Mutating an antibody Fv against the pseudopilin GspG

The target was the type II secretion system major pseudopilin GspG from Roseimicrobium sp. ORNL1.

Target sequence: MGGVIFVGGSFFTSSIMGKKKESFGEVAQQVLASDKQVFATALDAYRYTAGSYPTTEQGLEALTEKPTTDPVPSRWYPYLPMLPKDPWNQPYKYRYPAVKSKKEYDVYSVGEDGVDGTADDVGNW

Starting design, numbered sequentially along each chain: VH: QVQLVQSGAEVKKPGSSVKVSCEASGVNFDDSEFSWVRQAPGQGLEWMGGIIVIFDKRNYAQKFQGRVTITADGLTSTVYMELSRLRSEDTAVYFCARGNYRDYYNNYALAIWGQGTMVTVSA VL: DIQMTQSPSSLSASVGDRVTITCRASQSVSKYLNWYQQKPGKAPSLLIFSASILKSGVPSRFSGSGSGTDFTLTISSLQPEDFATYYCQQDYSYPYTFGQGTKVEIK

Predicted starting complex, target first:
């Protein structure tokens, strides 16, 4: 069972790597799209019951635990069991009012580079 | 059944390198984030780094940056951790651990752990 | 790096006691806080993730609470198999970090 020659067989490795690169983009976009829908649904439910979207300070955490900062909602329930992370295992960012989206709030991933405010930020815009 | 099986114990001299393997079975390997966590005798747990398999994306704790390399081989469903320039304080049990990357709970923590690999560094 | 501080470092308790272990983060980790149990000579095992969600198969006497910087693991009625070391761990941001551990011993 020991294929020493395999260590040097680069054509097989190149083929796998090429397909893996295309799969990266598709997987990341599917995760981002799914998470955007999850957040949109939860945030709309929060607004309906609490009367407004969470503040930037309250954050997405308000979807899983009742905020203790003002405005404290009088009606609240857990809208999500937990907060998803983006494809690169980083927490999503949130701000209200929106700066970039055409909605009332921004929810976004900072992208692969992990740096907020760069070209690879991907949000509800 | 999900299982992580690590390579056997190693005794190393200072200045050398060690490479520990972690073979995963019963999981979708590409849907995984693997972490390496070490524990020196009588001490707590220390996260060293990890790899998001599908993106080939690595993150390392700063303490190990430049000394640790984590790689994955999808053909054998095996993750490796190589630690170079070993010192006596690197004597520890080294664990691999797996989190599920792609489900709704993509931060489903380090749910599955290997059995640990003892690495002893002595002159 | 986010520092995780557990309290107490160790405790002695009897079977049936309510045990509470706290974990404090040096900055907010939101709900990204996990709890592990480790018995001597064994790998850690996951108890709780996302601060309060019990892993499947973990007994209901274990519970977690908290958000932000302050978190608690509670064992409502300690059992003989619960004598172990408990670790909190944040997975809010890289590098992930563990608390120093809390050893729970038989009184």
């Amino acid at each position: 069972m020991g294929g020493v020659i395999f260590v040097g067989g680069s054509f097989f490795t190149s083929s796998i790597m090429g397909k893996k690169k295309e799969s990266f983009g598709e997987v990341a976009q599917q995760v981002l799209a799914s998470d955007k829908q999850v957040f949109a649904t939860a945030l709309d439910a929060y607004r309906y019951t609490a009367g407004s979207y969470p503040t930037t300070e309250q954050g997405l955490e308000a979807l899983t635990e009742k905020p203790t900062t003002d405005p404290v909602p009088s009606r609240w329930y857990p809208y999500l069991p937990m907060l998803p992370k983006d494809p690169w295992n980083q927490p999503y960012k949130y701000r209200y009012p929106a700066v970039k989206s055409k909605k009332e709030y921004d929810v976004y991933s900072v992208g692969e580079d992990g740096v907020d405010g760069t070209a690879d930020d991907v949000g509800n815009w | 059944q999900v299982q992580l099986v690590q390579s056997g114990a190693e005794v190393k001299k200072p200045g050398s390198s060690v490479k520990v393997s972690c073979e995963a079975s019963g999981v979708n390997f590409d849907d995984s984030e693997f972490s390496w966590v070490r524990q020196a005798p009588g001490q707590g747990l220390e996260w060293m780094g990890g790899i998001i398999v599908i993106f080939d994306k690595r993150n390392y704790a700063q303490k190990f940056q430049g000394r640790v390399t984590i790689t994955a081989d999808g053909l054998t469903s095996t993750v490796y951790m190589e630690l170079s320039r070993l010192r006596s304080e690197d004597t520890a049990v080294y664990f691999c651990a797996r989190g599920n990357y792609r489900d709704y709970y993509n931060n489903y923590a380090l749910a599955i752990w290997g059995q640990g690999t003892m690495v002893t560094v002595s002159a | 790096d986010i520092q995780m501080t557990q309290s107490p470092s160790s405790l002695s308790a009897s079977v049936g006691d309510r045990v509470t272990i706290t974990c404090r983060a040096s900055q907010s980790v939101s709900k990204y806080l996990n709890w592990y149990q480790q018995k001597p000579g064994k790998a850690p095992s996951l108890l709780i993730f996302s601060a309060s969600i019990l892993k499947s198969g973990v007994p209901s006497r274990f519970s977690g609470s908290g958000s932000g910087t302050d978190f608690t693991l509670t064992i409502s009625s300690l059992q003989p198999e619960d004598f172990a070391t408990y670790y909190c761990q944040q997975d809010y941001s890289y590098p992930y970090t563990f608390g120093q551990g809390t050893k729970v011993e038989i009184k």

All structures and binding effects here were computed, and confirming them would take experiments.

With light tyrosine 96 mutated to lysine, the binder's predicted hold on the target stayed about the same. A hydrogen bond to target Lys85 gave way to an unfavorable pairing of positive charges. The binder resettled, and new hydrogen bonds from heavy Tyr108 and light Tyr94 may have compensated. The starting design was kept.

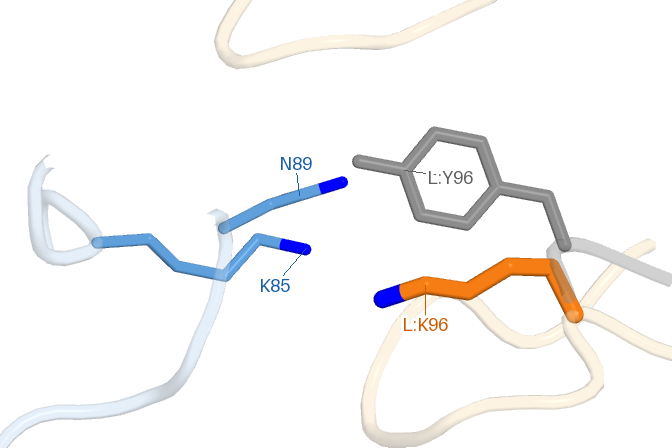
Light tyrosine 96 to lysine near target Lys85 and Asn89, with the old side chain gray, the new one orange and target residues blue. Throughout, dashed lines are the polar contacts of just the one model drawn; the text goes by what most predictions agree on, which may be fewer bonds.

Heavy glutamate 33 to proline underperformed the starting design in prediction. Glu33, in CDR-H1, had hydrogen bonded to target Asn89. Proline could not supply that bond and may have strained the backbone, but the variant could not be placed reliably on the target, leaving the cause uncertain.

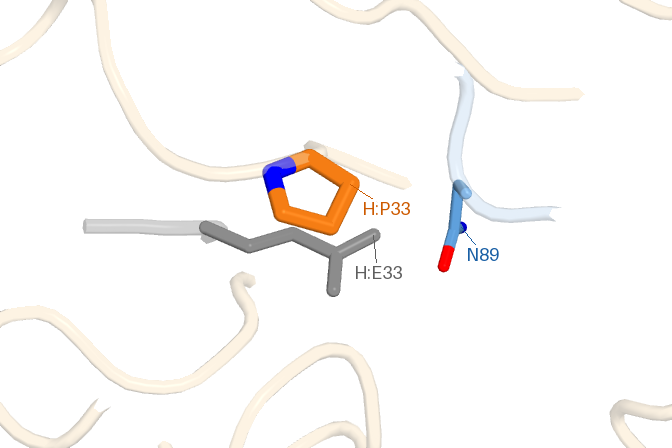
Heavy glutamate 33 to proline, with target Asn89.

The computed binding call for light tyrosine 94 to serine was no real change. The CDR-L3 ring had rested against target Asn89, whereas serine made no lasting contact, so that packing seemed dispensable. The mutation was not retained.

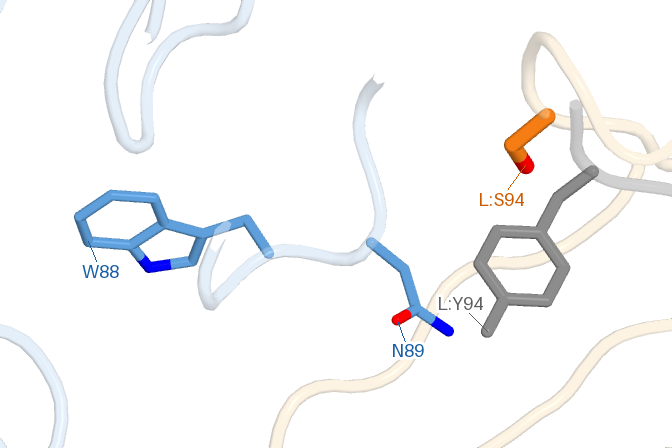
Light tyrosine 94 to serine, with target Trp88 and Asn89.

The modelled grip of the heavy asparagine 107 to isoleucine variant neither tightened nor loosened. In CDR-H3, asparagine had only grazed target Met82, and the hydrophobic replacement found no regular partner. The starting design remained the best so far.

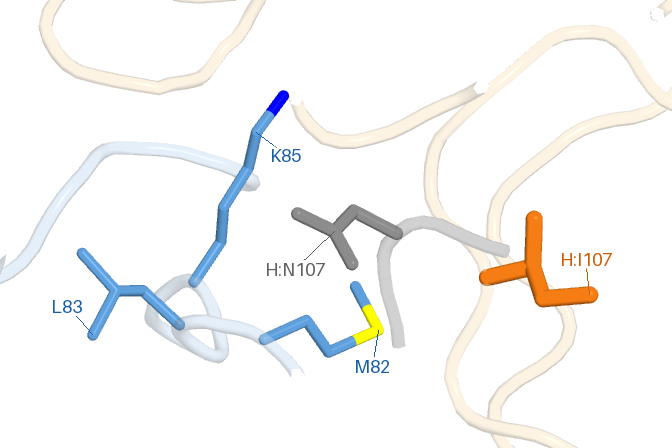
Heavy asparagine 107 to isoleucine, with target Met82, Leu83 and Lys85.

Once heavy tyrosine 104 became arginine, the predicted hold tightened. This CDR-H3 tyrosine had lain against target Pro81. With the binder repositioned, arginine reached a target helix, lying along Val31 and forming a salt bridge with Asp35, and also hydrogen bonded to the backbone of target Lys85. Its long, positively tipped side chain apparently suited a site combining nonpolar surface with an acid. Arg104 was carried forward.

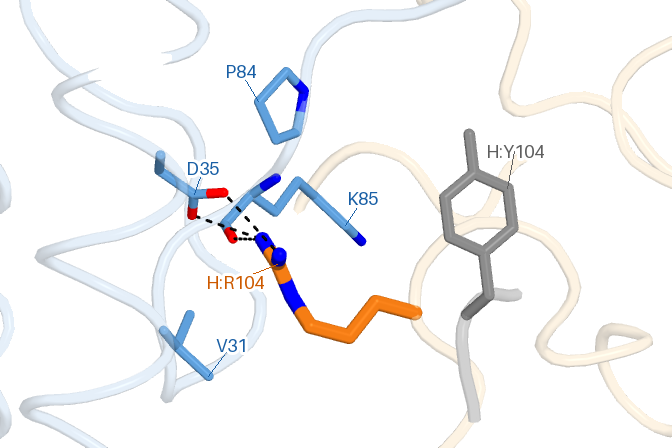
Heavy tyrosine 104 to arginine, with the old binder overlaid on the new pose and target Val31, Asp35, Pro84 and Lys85 drawn.

Heavy tyrosine 101 to threonine was predicted to underperform the best design so far. Tyr101, in CDR-H3, had hydrogen bonded to the backbone of target Pro87 and pressed against Pro87 and Asn89. Threonine merely brushed Asn89 as the binder moved. It also has a hydroxyl, but was probably too short to deliver it. Tyrosine stayed.

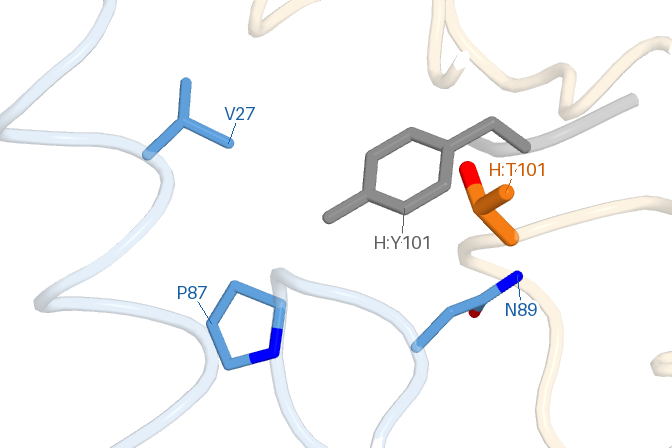
Heavy tyrosine 101 to threonine, with target Val27, Pro87 and Asn89.

For heavy isoleucine 52 to histidine, the computed call was a large loss. This CDR-H2 isoleucine had sat against target Trp88 and Asn89. Histidine still met Trp88 and hydrogen bonded to the backbone of target Pro87, but the binder shifted and heavy Tyr101 lost both its bond and its packing there. The polar ring may have displaced a more useful interaction, and it was discarded.

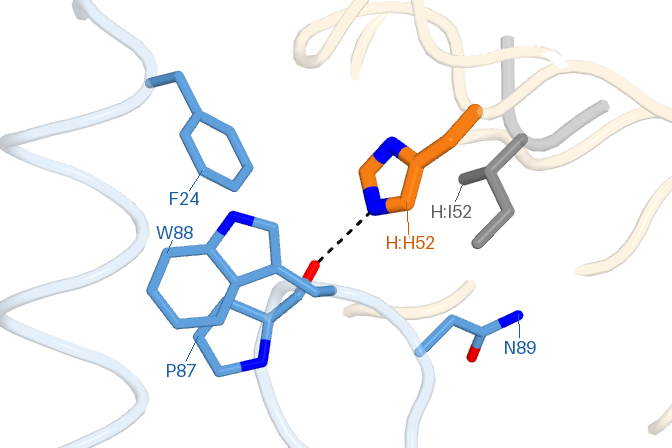
Heavy isoleucine 52 to histidine, with target Phe24, Pro87, Trp88 and Asn89.

The grip of the heavy isoleucine 52 to leucine variant was predicted to be essentially unchanged. Leucine kept the contact with target Trp88 and gave up the one with Asn89. Together with histidine, this suggested that the position wanted an aliphatic side chain against the tryptophan, with some freedom of shape. Ile52 was kept.

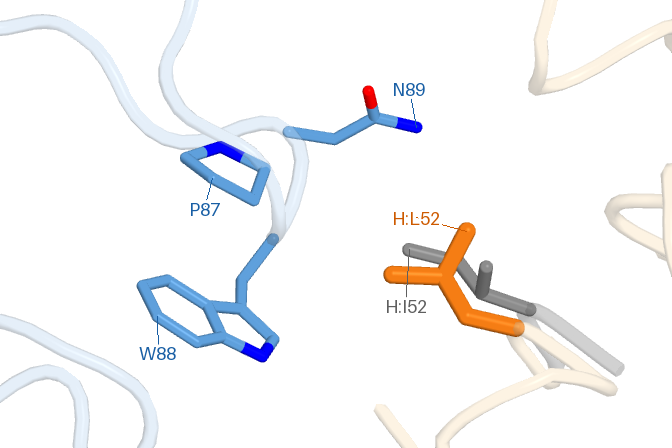
Heavy isoleucine 52 to leucine, with target Pro87, Trp88 and Asn89.

With heavy tyrosine 108 mutated to threonine, the modelled hold tightened. The CDR-H3 tyrosine had made no consistent contact, and threonine only skimmed target Lys85 and Asn89, so the contacts did not explain the gain. Removing bulk may have allowed the accompanying change in the binder's position. Thr108 joined Arg104 in the best design so far.

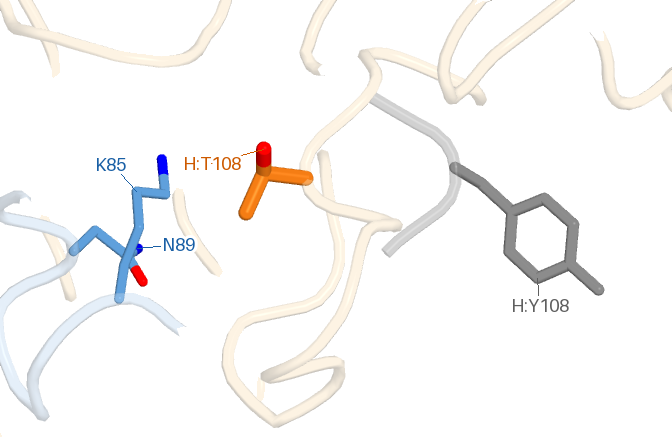
Heavy tyrosine 108 to threonine, with the old binder overlaid on the new pose and target Lys85 and Asn89 drawn.

Light tyrosine 32 to phenylalanine fell short of the best design so far in prediction. Tyr32, in CDR-L1, had lain against target Met82 and Lys85 and hydrogen bonded to the backbone of Leu83. Phenylalanine touched Leu83 and Lys85 but lost that bond and the Met82 contact. The binder moved, and light Tyr92 lost its backbone hydrogen bond to target Lys85. The hydroxyl seemed to anchor this region, and tyrosine was retained.

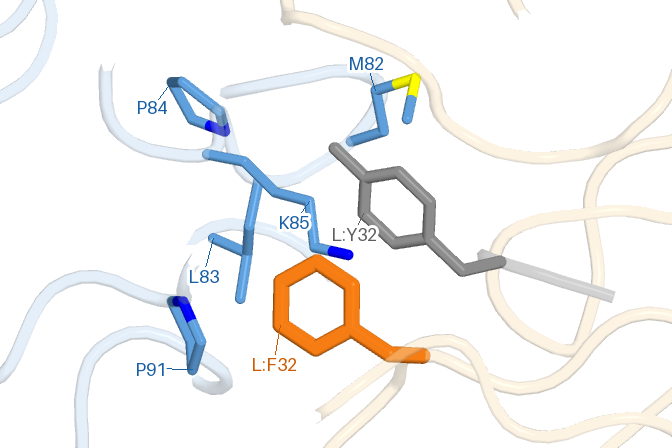
Light tyrosine 32 to phenylalanine, with target Met82, Leu83, Pro84, Lys85 and Pro91.

The predicted binding call for heavy leucine 110 to methionine was no appreciable change. Neither hydrophobic side chain engaged the target from this CDR-H3 position, and the mutation was set aside.

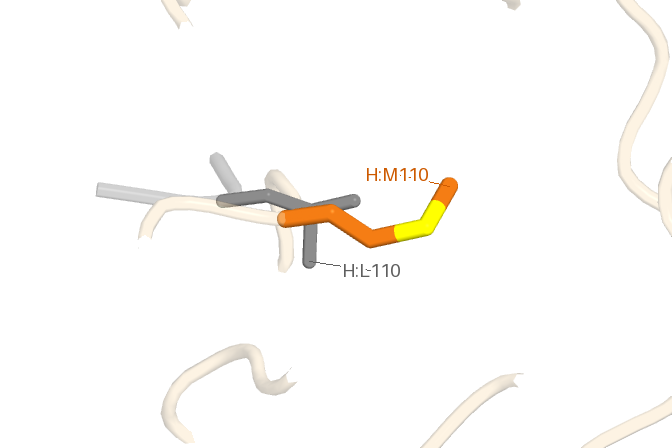
Heavy leucine 110 to methionine, with no target residue near enough to draw.

The computed grip of the light lysine 55 to arginine variant was about level with the best design so far. The binder's placement changed, but this CDR-L2 position kept its charge and stayed clear of the target. Lys55 remained.

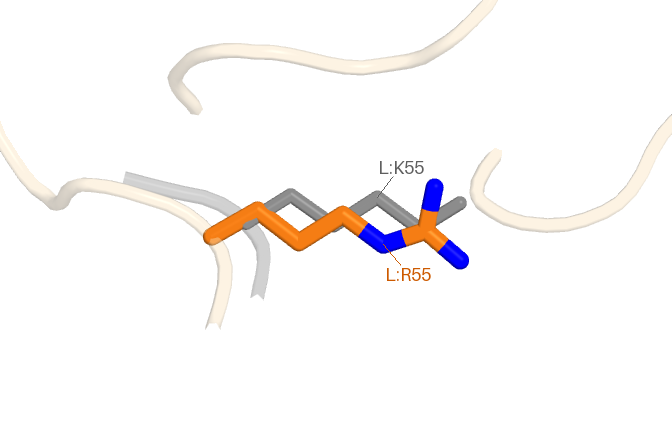
Light lysine 55 to arginine, with no target residue near enough to draw.

When heavy tyrosine 101 became leucine, the predicted hold loosened. The packing and backbone hydrogen bond at target Pro87 disappeared, leaving a glancing contact with Asn89. Heavy Arg104 and Asn107 gained hydrogen bonds as the binder resettled, apparently without making up the difference. Neither threonine's hydroxyl nor leucine's hydrophobic bulk had substituted for tyrosine, which was kept.

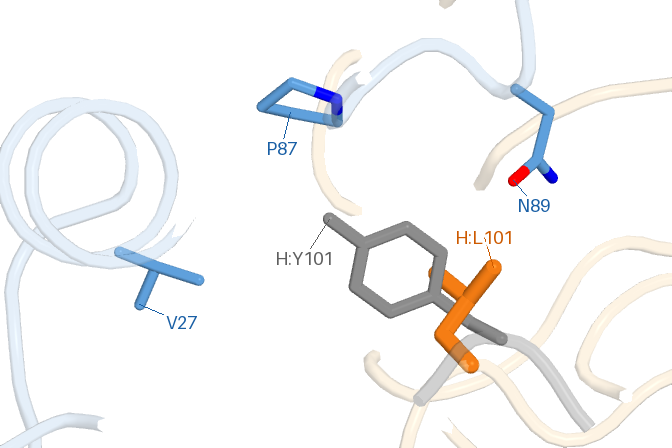
Heavy tyrosine 101 to leucine, with target Val27, Pro87 and Asn89.

Light tyrosine 32 to leucine was computed to underperform the best design so far by a wide margin. Leucine touched only target Lys85, giving up Met82 and the bond to Leu83. In the altered pose, hydrogen bonds from light Ser28 to target Glu61 and from light Tyr92 to target Lys85 also vanished. The loss exceeded that with phenylalanine, suggesting that the ring mattered as well as the hydroxyl. Tyr32 stayed.

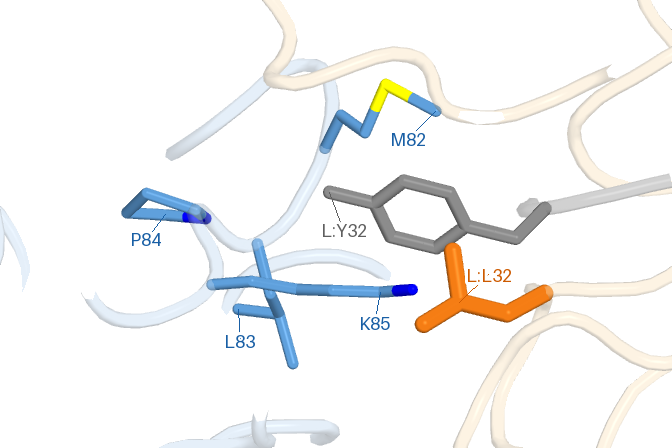
Light tyrosine 32 to leucine, with target Met82, Leu83, Pro84 and Lys85.

The modelled binding call for heavy phenylalanine 55 to glycine was a gain. The CDR-H2 ring had contacted target Phe24, Ala28, Pro87 and Trp88, while glycine scarcely reached Phe24. However, the binder moved: heavy Ile54 met target Ser23, heavy Arg102 formed a salt bridge with target Glu22, and heavy Arg104 regained its bond to the target's Lys85 backbone, which had lapsed in the Thr108 design. Despite its contacts, the ring may have obstructed a better fit, or glycine may have freed the loop. Gly55 was kept.

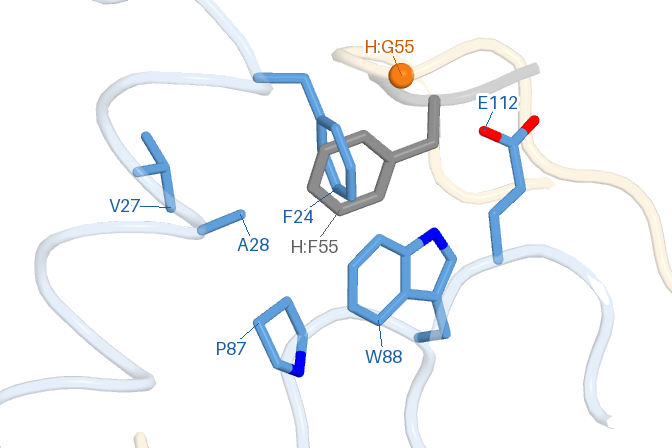
Heavy phenylalanine 55 to glycine, with target Phe24, Val27, Ala28, Pro87, Trp88 and Glu112.

This variant, carrying heavy Gly55, Arg104 and Thr108, was the best overall. It was predicted to bind far better than the starting design, with a confidently modelled interface.

Final design: VH: QVQLVQSGAEVKKPGSSVKVSCEASGVNFDDSEFSWVRQAPGQGLEWMGGIIVIGDKRNYAQKFQGRVTITADGLTSTVYMELSRLRSEDTAVYFCARGNYRDRYNNTALAIWGQGTMVTVSA VL: DIQMTQSPSSLSASVGDRVTITCRASQSVSKYLNWYQQKPGKAPSLLIFSASILKSGVPSRFSGSGSGTDFTLTISSLQPEDFATYYCQQDYSYPYTFGQGTKVEIK

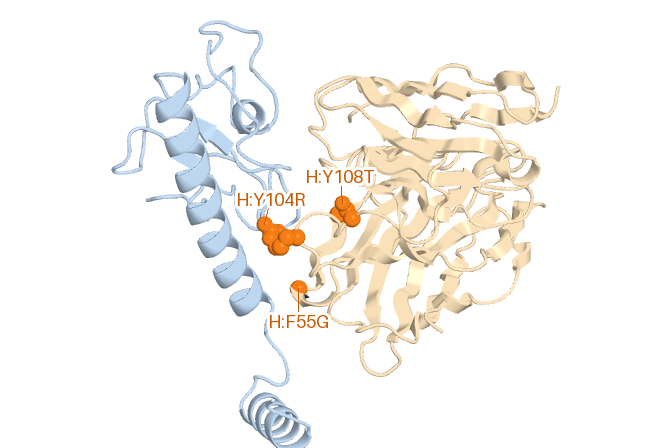
The whole final complex, with the target pale blue, the binder pale orange and side chains that differ from the start as orange spheres.

The predictions favored a binder that gripped the target loop from Met82 to Pro91, with tyrosines at light 32 and heavy 101 bonding to the backbone of target Leu83 and Pro87. They also favored arginine at heavy 104 for target Val31 and Asp35, an aliphatic residue at heavy 52 against target Trp88, and small residues at heavy 55 and 108. Heavy Glu33, facing target Asn89, appeared worth keeping, though only proline was tried there.

Around this core, the final model paired heavy Asp30, Lys57 and Arg102 with target Lys21, Glu112 and Glu22, respectively, and light Lys31 with target Glu65, but these salt bridges were not tested individually. The mutations tried at light 55, 94 and 96 and heavy 107 and 110 made little predicted difference. The predictions argued against proline at heavy 33, histidine at heavy 52, and removing the ring or hydroxyl of either anchoring tyrosine.